Student: The target is a glutaredoxin domain-containing protein from Chaetocerotophycidae: MKYAAIATIAIASIAGAAAFTSGKQFSRQSVALNSSAADFVQAEIAANDVVVFSKSYCPFCKKTKDLFDDLKVTPTIYELNQMDDGADIQDALLELSGQKTVPNVYIKGEHIGGNDACQAAAKDGSLQSKLGL

The starting nanobody, numbered sequentially along its chain, is: QVQLQESGGGLVQPGGSLRLSCSASGSNFIVNSMGWYRQALGKQRELVANINTDGRTVYIDSVKGRFTISRDNAKNMVYLQMNSLKPEDTAVYFCNAAISLDIKTGIPQRYWGQGTQVTVSS

Predicted complex (target, then binder):
């Protein structure tokens, strides 16, 4: 888990002073981020081989899901538009990856990107290599 | 609908131990991941530990070596064994789970329990 690295890239804000403890970096303060959502995103990325953050109405999200289905890979999928804290999760993804858009794809802890990135990686074989196919 | 229910909180002296339990109940669901979050008075809710269906675990640094998360998939239970408790561990502990209600089309949603108080005080 890379809490410390991710917390370090978050914009220091009003909540930061209250969260620091001697020598620990389990969470860095960002008042704009729900710490529960940021923690959830990082835990799921660390614990699952393929995670797709998606919106159910998004055509590019469908293309990405179809790509993984064609590869016989079943990702862990979160439909942010159907989750009470979906907007907070999307904000956490922006802070973590630099990408606010969906689909937002992680493979074995590595940020891959959106549909264009996944399709390009599949075309040149690197996506399959990352998946161990 | 799925309901999460915590138990096992209470008052304990520093250095003591508690075991939290959380059950997921309902019909026709799959539990994708389960975990524990805590919220101390005046603080934001924070992750403590999480465990996925494959048994992979994540802990925050402040509890590593003292807390152990485990799950019983047959019973849809998650447990948090808390050893060497410190006053800083005082918080309301919430069970959280990512649960799919429909196996065929189900996308996991996050569900929360009502919380159980843990107080570490001499």
């Amino acid at each position: 888990m890379k809490y410390a690295a991710i917390a370090t890239i978050a914009i220091a804000s009003i909540a930061g002073a209250a969260a620091f403890t001697s020598g620990k970096q389990f969470s860095r303060q960002s008042v704009a981020l729900n710490s529960s959502a940021a923690d959830f995103v990082q835990a799921e990325i660390a614990a699952n081989d393929v995670v797709v953050f998606s919106k159910s109405y998004c055509p590019f999200c469908k293309k990405t899901k179809d790509l993984f289905d064609d590869l016989k890979v079943t990702p862990t999928i979160y439909e942010l538009n159907q989750m009470d804290d979906g907007a907070d999760i999307q904000d956490a993804l922006l802070e973590l990856s630099g990408q606010k858009t969906v689909p937002n794809v992680y493979i074995k802890g590595e940020h891959i990107g959106g549909n264009d990135a996944c399709q390009a990686a599949a075309k040149d074989g690197s996506l399959q290599s990352k998946l161990g196919l | 609908q799925v309901q999460l229910q915590e138990s096992g909180g209470g008052l304990v002296q520093p250095g003591g131990s508690l075991r939290l339990s959380c059950s997921a109940s309902g019909s026709n669901f799959i539990v994708n991941s389960m975990g524990w979050y805590r919220q101390a008075l005046g603080k934001q809710r924070e992750l403590v530990a999480n465990i996925n269906t494959d048994g992979r675990t994540v802990y925050i640094d402040s509890v590593k070596g003292r807390f152990t998360i485990s799950r019983d998939n047959a019973k849809n239970m998650v447990y948090l064994q808390m050893n060497s408790l410190k006053p800083e561990d005082t918080a309301v502990y919430f069970c959280n789970a990512a649960i799919s209600l429909d196996i065929k089309t189900g996308i996991p949603q996050r569900y929360w329990g009502q919380g159980t108080q843990v107080t570490v005080s001499s």

Tutor: Every structure and effect on binding here comes from computation rather than experiment.

Student: In the first round, does tryptophan in place of the binder's Asn52, in CDR2, favour binding or disfavour it?

Tutor: It is predicted to disfavour it. Asn52 touches target Ala47 and hydrogen-bonds to its backbone. Tryptophan may be too bulky there, but the variant has no reliable pose to check. The starting design remains the parent.

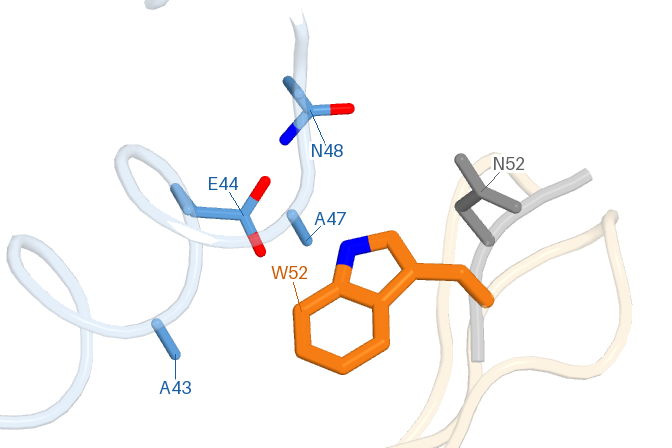
Tryptophan (orange) in place of Asn52 (gray), with target Glu44, Ala47 and Asn48 (blue). The close-ups each come from a single predicted structure, whose polar contacts are dashed; only those that persist from model to model count as bonds in the text.

Student: How does isoleucine in place of Val58, with histidine in place of CDR3's Gln109, stack up against the parent?

Tutor: Behind it on predicted binding. Val58 rests against target Ala43, and Gln109 hydrogen-bonds to target Gln82's backbone. The new placement is uncertain, and neither mutation can be blamed alone.

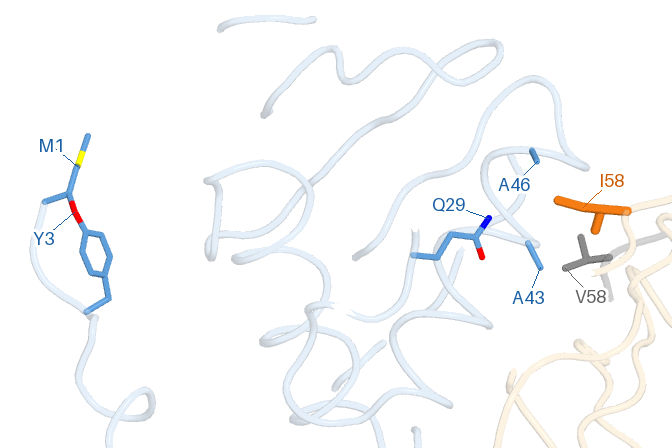
Isoleucine in place of Val58, with target Ala43 and Ala46.

Student: Does proline in place of Thr57, in CDR2, make the association less stable?

Tutor: No, the modelled association becomes more stable, and this becomes the parent. Neither residue keeps a target contact, so the gain is unexplained. The binder shifts, perhaps because proline restricts its backbone.

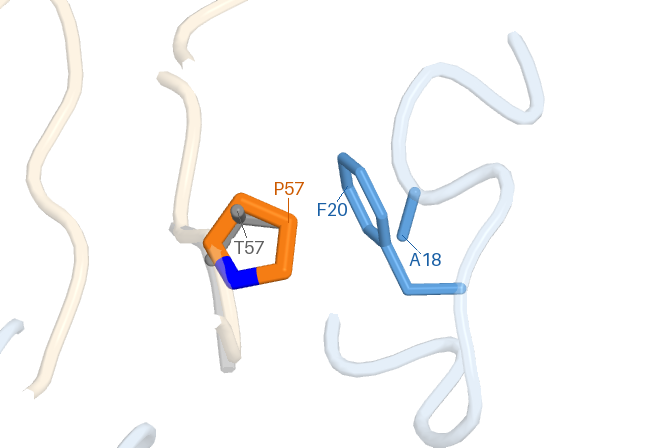
Proline in place of Thr57, the old binder overlaid on the new pose, with target Ala18 and Phe20.

Student: Does threonine in place of Ser33, in CDR1, favour binding?

Tutor: It strongly favours predicted binding and is carried forward. Threonine keeps the hydrogen bond to Glu44 on a target helix and also packs against it, plausibly through its extra methyl group. As the pose adjusts, binder Ile107 meets target Gln82 and Gln109 regains its backbone bond there, while binder Asn50 and Ala98 let go of target Glu44 and Tyr78, respectively.

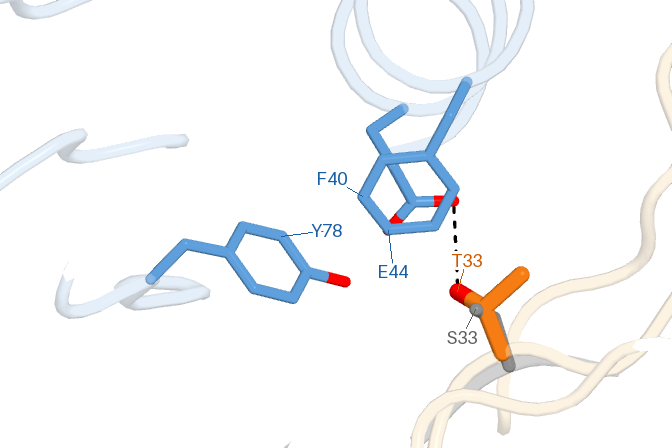
Threonine in place of Ser33, with target Phe40, Glu44 and Tyr78.

Student: How does leucine in place of Pro108, in CDR3, compare with the parent?

Tutor: It falls behind in computed binding. Both residues lie against target Tyr78, but the pose moves. Proline's ring may support the loop's shape in a way leucine cannot.

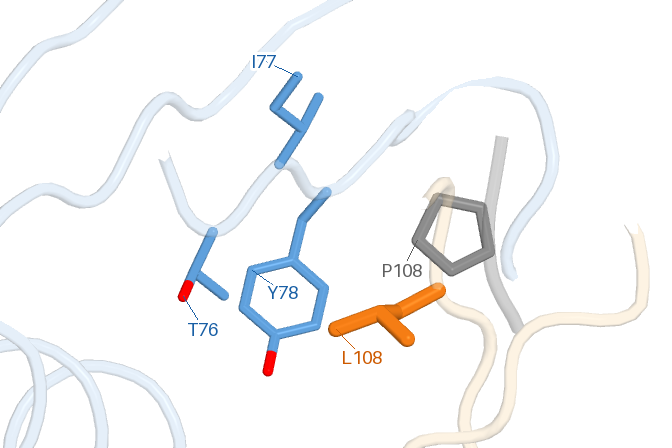
Leucine in place of Pro108, with target Thr76, Ile77 and Tyr78.

Student: Do aspartate in place of Thr33 and arginine in place of Asn52 destabilise the association?

Tutor: Yes, it is predicted to be far less stable. The binder sits differently, and these positions lose their hydrogen bonds to target Glu44, Ala47 and Asn48. Asp33 only grazes target Phe40, while Arg52 reaches target Ser36, Phe40 and Asp85, forming a salt bridge with the last. Repulsion between Asp33 and Glu44 may contribute.

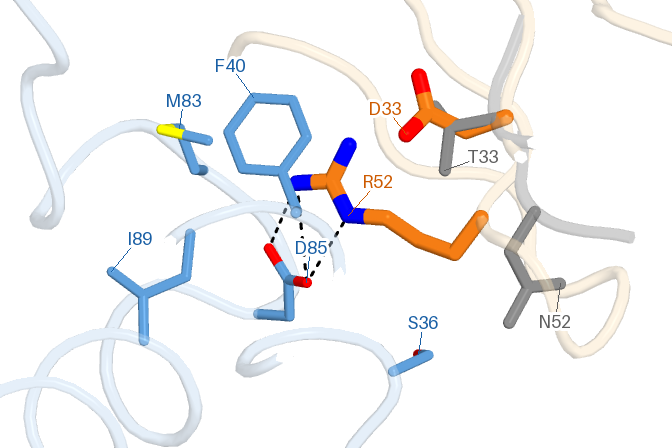
Aspartate and arginine in place of Thr33 and Asn52, the old binder overlaid on the new pose, with target Ser36, Phe40 and Asp85.

Student: Does arginine in place of Lys104, in CDR3, favour binding or disfavour it?

Tutor: Neither, it seems from the prediction, so lysine stays. Both are positively charged, and neither engages the target consistently.

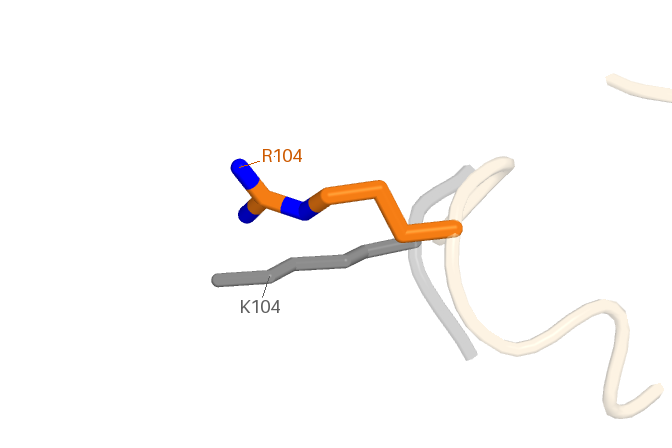
Arginine in place of Lys104, with no target residue close enough to show.

Student: How does leucine in place of Ile107, in the same loop, stack up?

Tutor: Behind the parent on modelled binding. The pose shifts, and the side chain trades target Gln82 for Glu79. The two isomers are similarly hydrophobic, so branching probably matters.

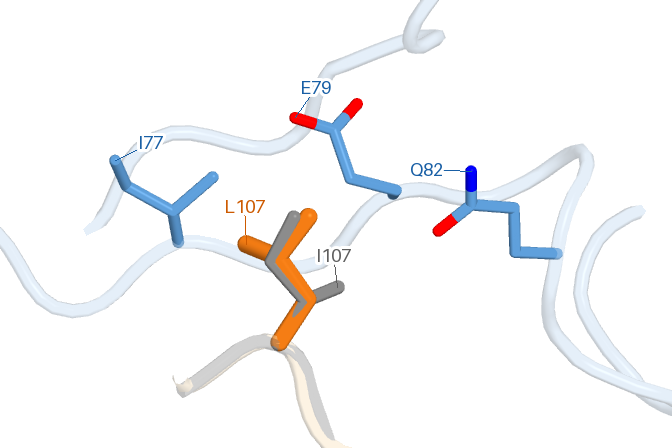
Leucine in place of Ile107, the old binder overlaid on the new pose, with target Ile77, Glu79 and Gln82.

Student: Do asparagine in place of Arg56, in CDR2, and leucine in place of Gln109 make the association less stable?

Tutor: Yes, much less stable in the prediction, with no trustworthy pose. Arg56 forms a salt bridge with target Asp49 and hydrogen-bonds to Ala47's backbone. Asparagine lacks that charge and reach, and leucine's side chain cannot hydrogen-bond to target Gln82. Either loss could matter.

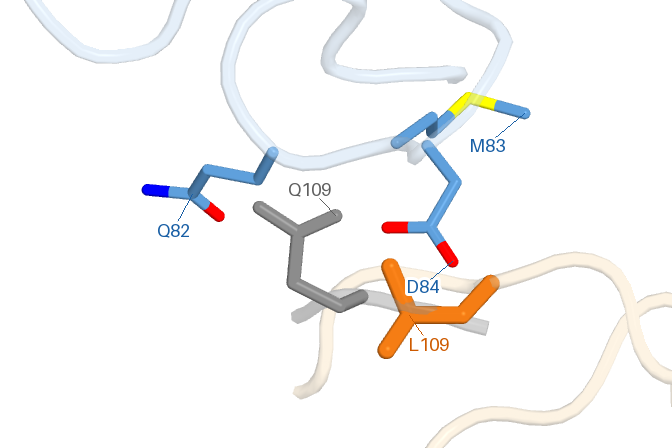
Leucine in place of Gln109, with target Gln82, Met83 and Asp84.

Student: Does threonine in place of Arg110, in CDR3, favour binding?

Tutor: It heavily disfavours computed binding. Arg110 lies against target Phe40 and Met83 and pairs its charge with Asp85. The variant's pose is unresolved, but short, neutral threonine seems unable to do both jobs.

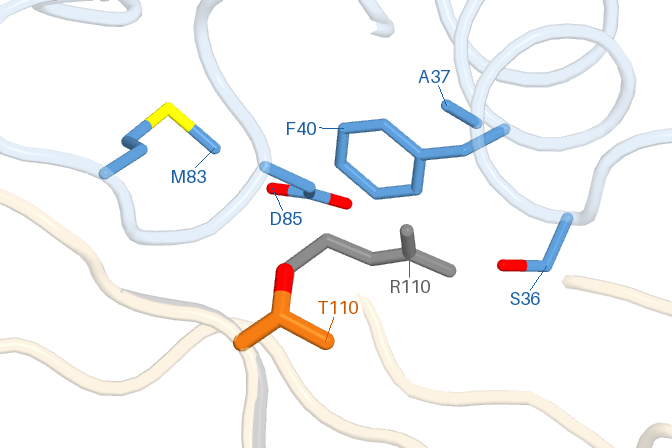
Threonine in place of Arg110, overlaid on the parent's pose, with target Phe40, Met83 and Asp85.

Student: How does threonine in place of Pro57, with valine in place of CDR3's Ile99, compare with the parent?

Tutor: Far behind on predicted binding. Neither position holds the target before or after, yet binder Asn52 and Gln109 lose hydrogen bonds to target Asn48 and Gln82. That suggests an indirect effect and fits proline's earlier benefit, though valine may share the blame.

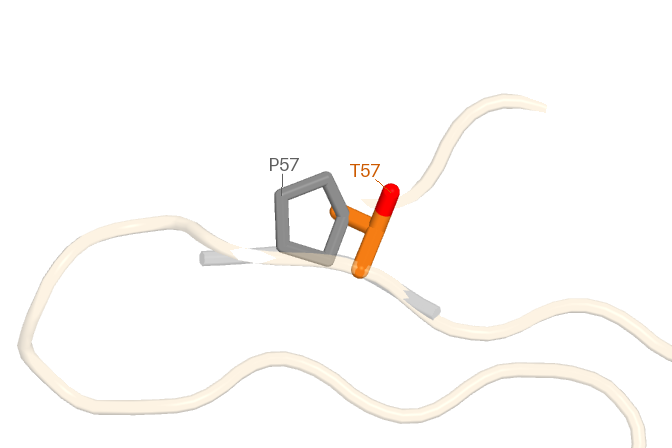
Threonine in place of Pro57, with no target residue near enough to draw.

Student: Does alanine in place of Thr33 loosen the association?

Tutor: Yes, modelled stability drops sharply. Alanine cannot make the side-chain hydrogen bond to target Glu44, and only brushes that residue, Phe40 and Tyr78. Binder Asn50 bonds to Glu44 in the shifted pose, apparently without compensating.

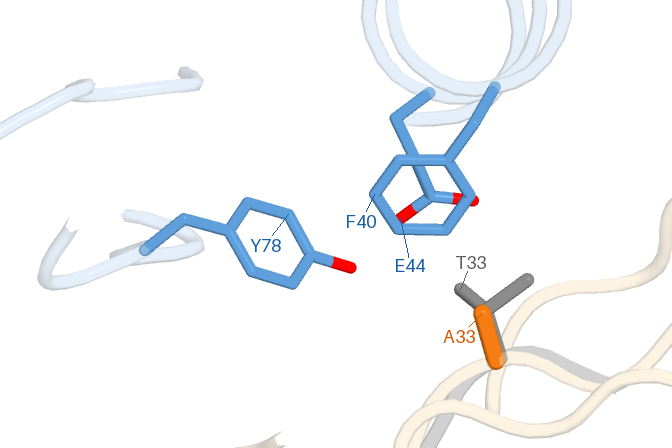
Alanine in place of Thr33, the old binder overlaid on the new pose, with target Phe40, Glu44 and Tyr78.

Student: Do glutamate in place of Asp54, in CDR2, and arginine in place of Thr105, in CDR3, favour binding or disfavour it?

Tutor: They greatly favour predicted binding, and both join the parent. Where Thr105 has no lasting contact, Arg105 forms a salt bridge with target Asp69, rests on Lys65 and hydrogen-bonds to its backbone. The pose shifts, and binder Ile107 leaves target Gln82 to lie against Tyr78 and bond backbone to backbone with Ile77. Position 54 has no steady contact either way, so arginine is the likelier contributor, though no round isolates it.

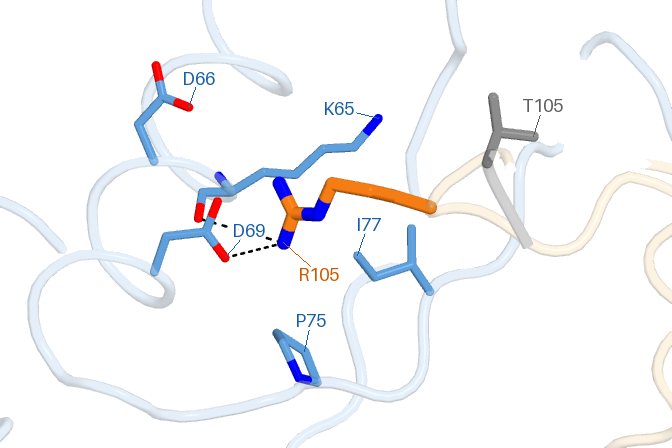
Arginine in place of Thr105, the old binder overlaid on the new pose, with target Lys65, Asp66 and Asp69.

Student: How does glycine in place of Arg56 stack up against this parent?

Tutor: Far behind in computed binding, with no dependable pose. Glycine removes the side chain that reaches target Asp49 and Ala47, and may also loosen the loop.

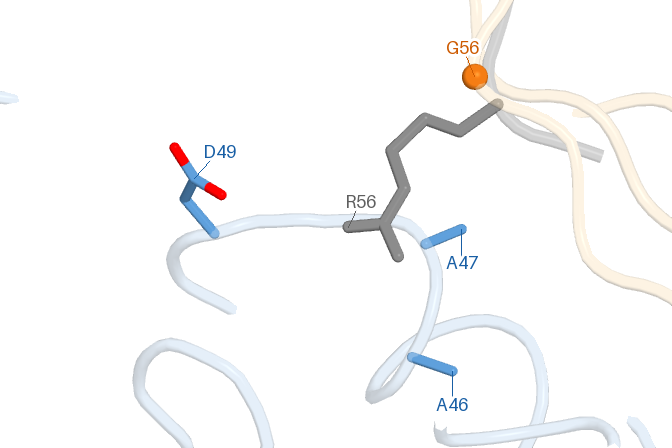
Glycine in place of Arg56, with target Ala46, Ala47 and Asp49.

Student: Do lysine in place of Arg105 and serine in place of Arg110 make the association less stable?

Tutor: Yes, it is expected to be far less stable, and its geometry is uncertain. Lysine keeps a charge suited to target Asp69, whereas serine cannot form the salt bridge with Asp85. Losing Arg110 may be enough, as with threonine, so lysine's own effect is unknown.

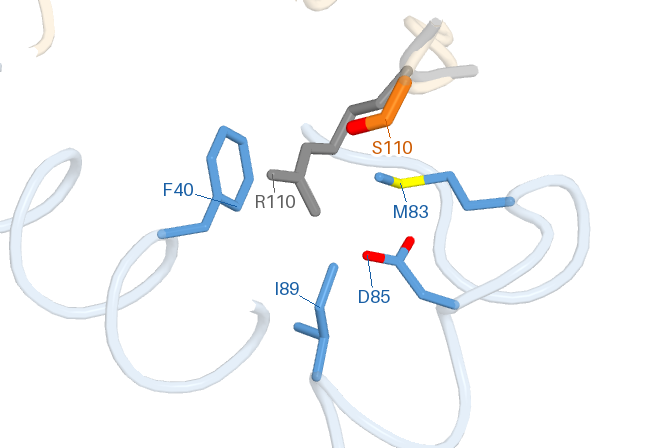
Serine in place of Arg110, overlaid on the parent's pose, with target Phe40, Met83 and Asp85.

Student: Do phenylalanine in place of Thr33 and tyrosine in place of Ile107 favour binding?

Tutor: They strongly disfavour predicted binding, and no clear pose emerges. Phenylalanine has no hydroxyl for target Glu44, and tyrosine might disturb the backbone pairing with target Ile77 and Glu79. Their effects cannot be separated.

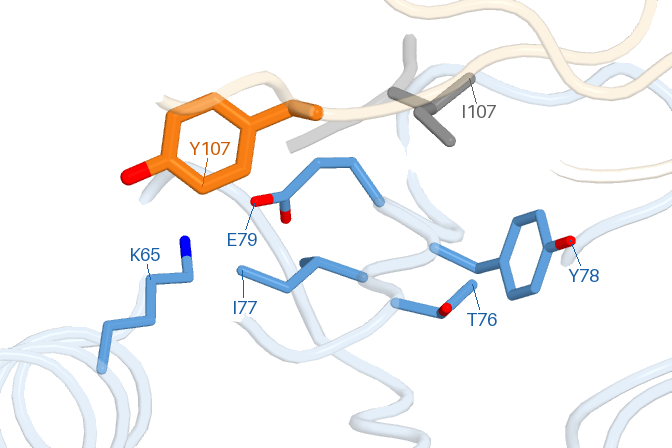
Tyrosine in place of Ile107, with target Ile77, Tyr78 and Glu79.

Student: Which design comes out best overall?

Tutor: The one carrying Thr33, Glu54, Pro57 and Arg105. It has a confidently modelled interface and is predicted to bind far better than the start: QVQLQESGGGLVQPGGSLRLSCSASGSNFIVNTMGWYRQALGKQRELVANINTEGRPVYIDSVKGRFTISRDNAKNMVYLQMNSLKPEDTAVYFCNAAISLDIKRGIPQRYWGQGTQVTVSS

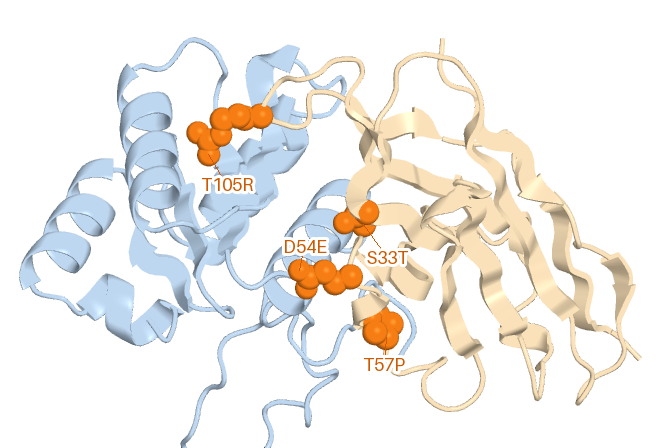
The final complex, with the target pale blue, the binder pale orange and the mutated side chains as orange spheres.

Student: What does this target want from a binder?

Tutor: The predictions favour arginines at binder positions 56, 105 and 110, facing target Asp49, Asp69 and Asp85, with Arg110 also covering target Phe40 and Met83. At 33 they favour threonine, which offers target Glu44 both a hydrogen bond and packing, and at 52 a compact, polar asparagine for target Ala47 and Asn48. Ile107 suits the target strand around Tyr78, and prolines are preferred at 57 and 108, possibly for backbone shape.

They argue against shortening Arg56 or Arg110, removing the hydroxyl at 33, enlarging Asn52, or putting leucine at 107 or 108.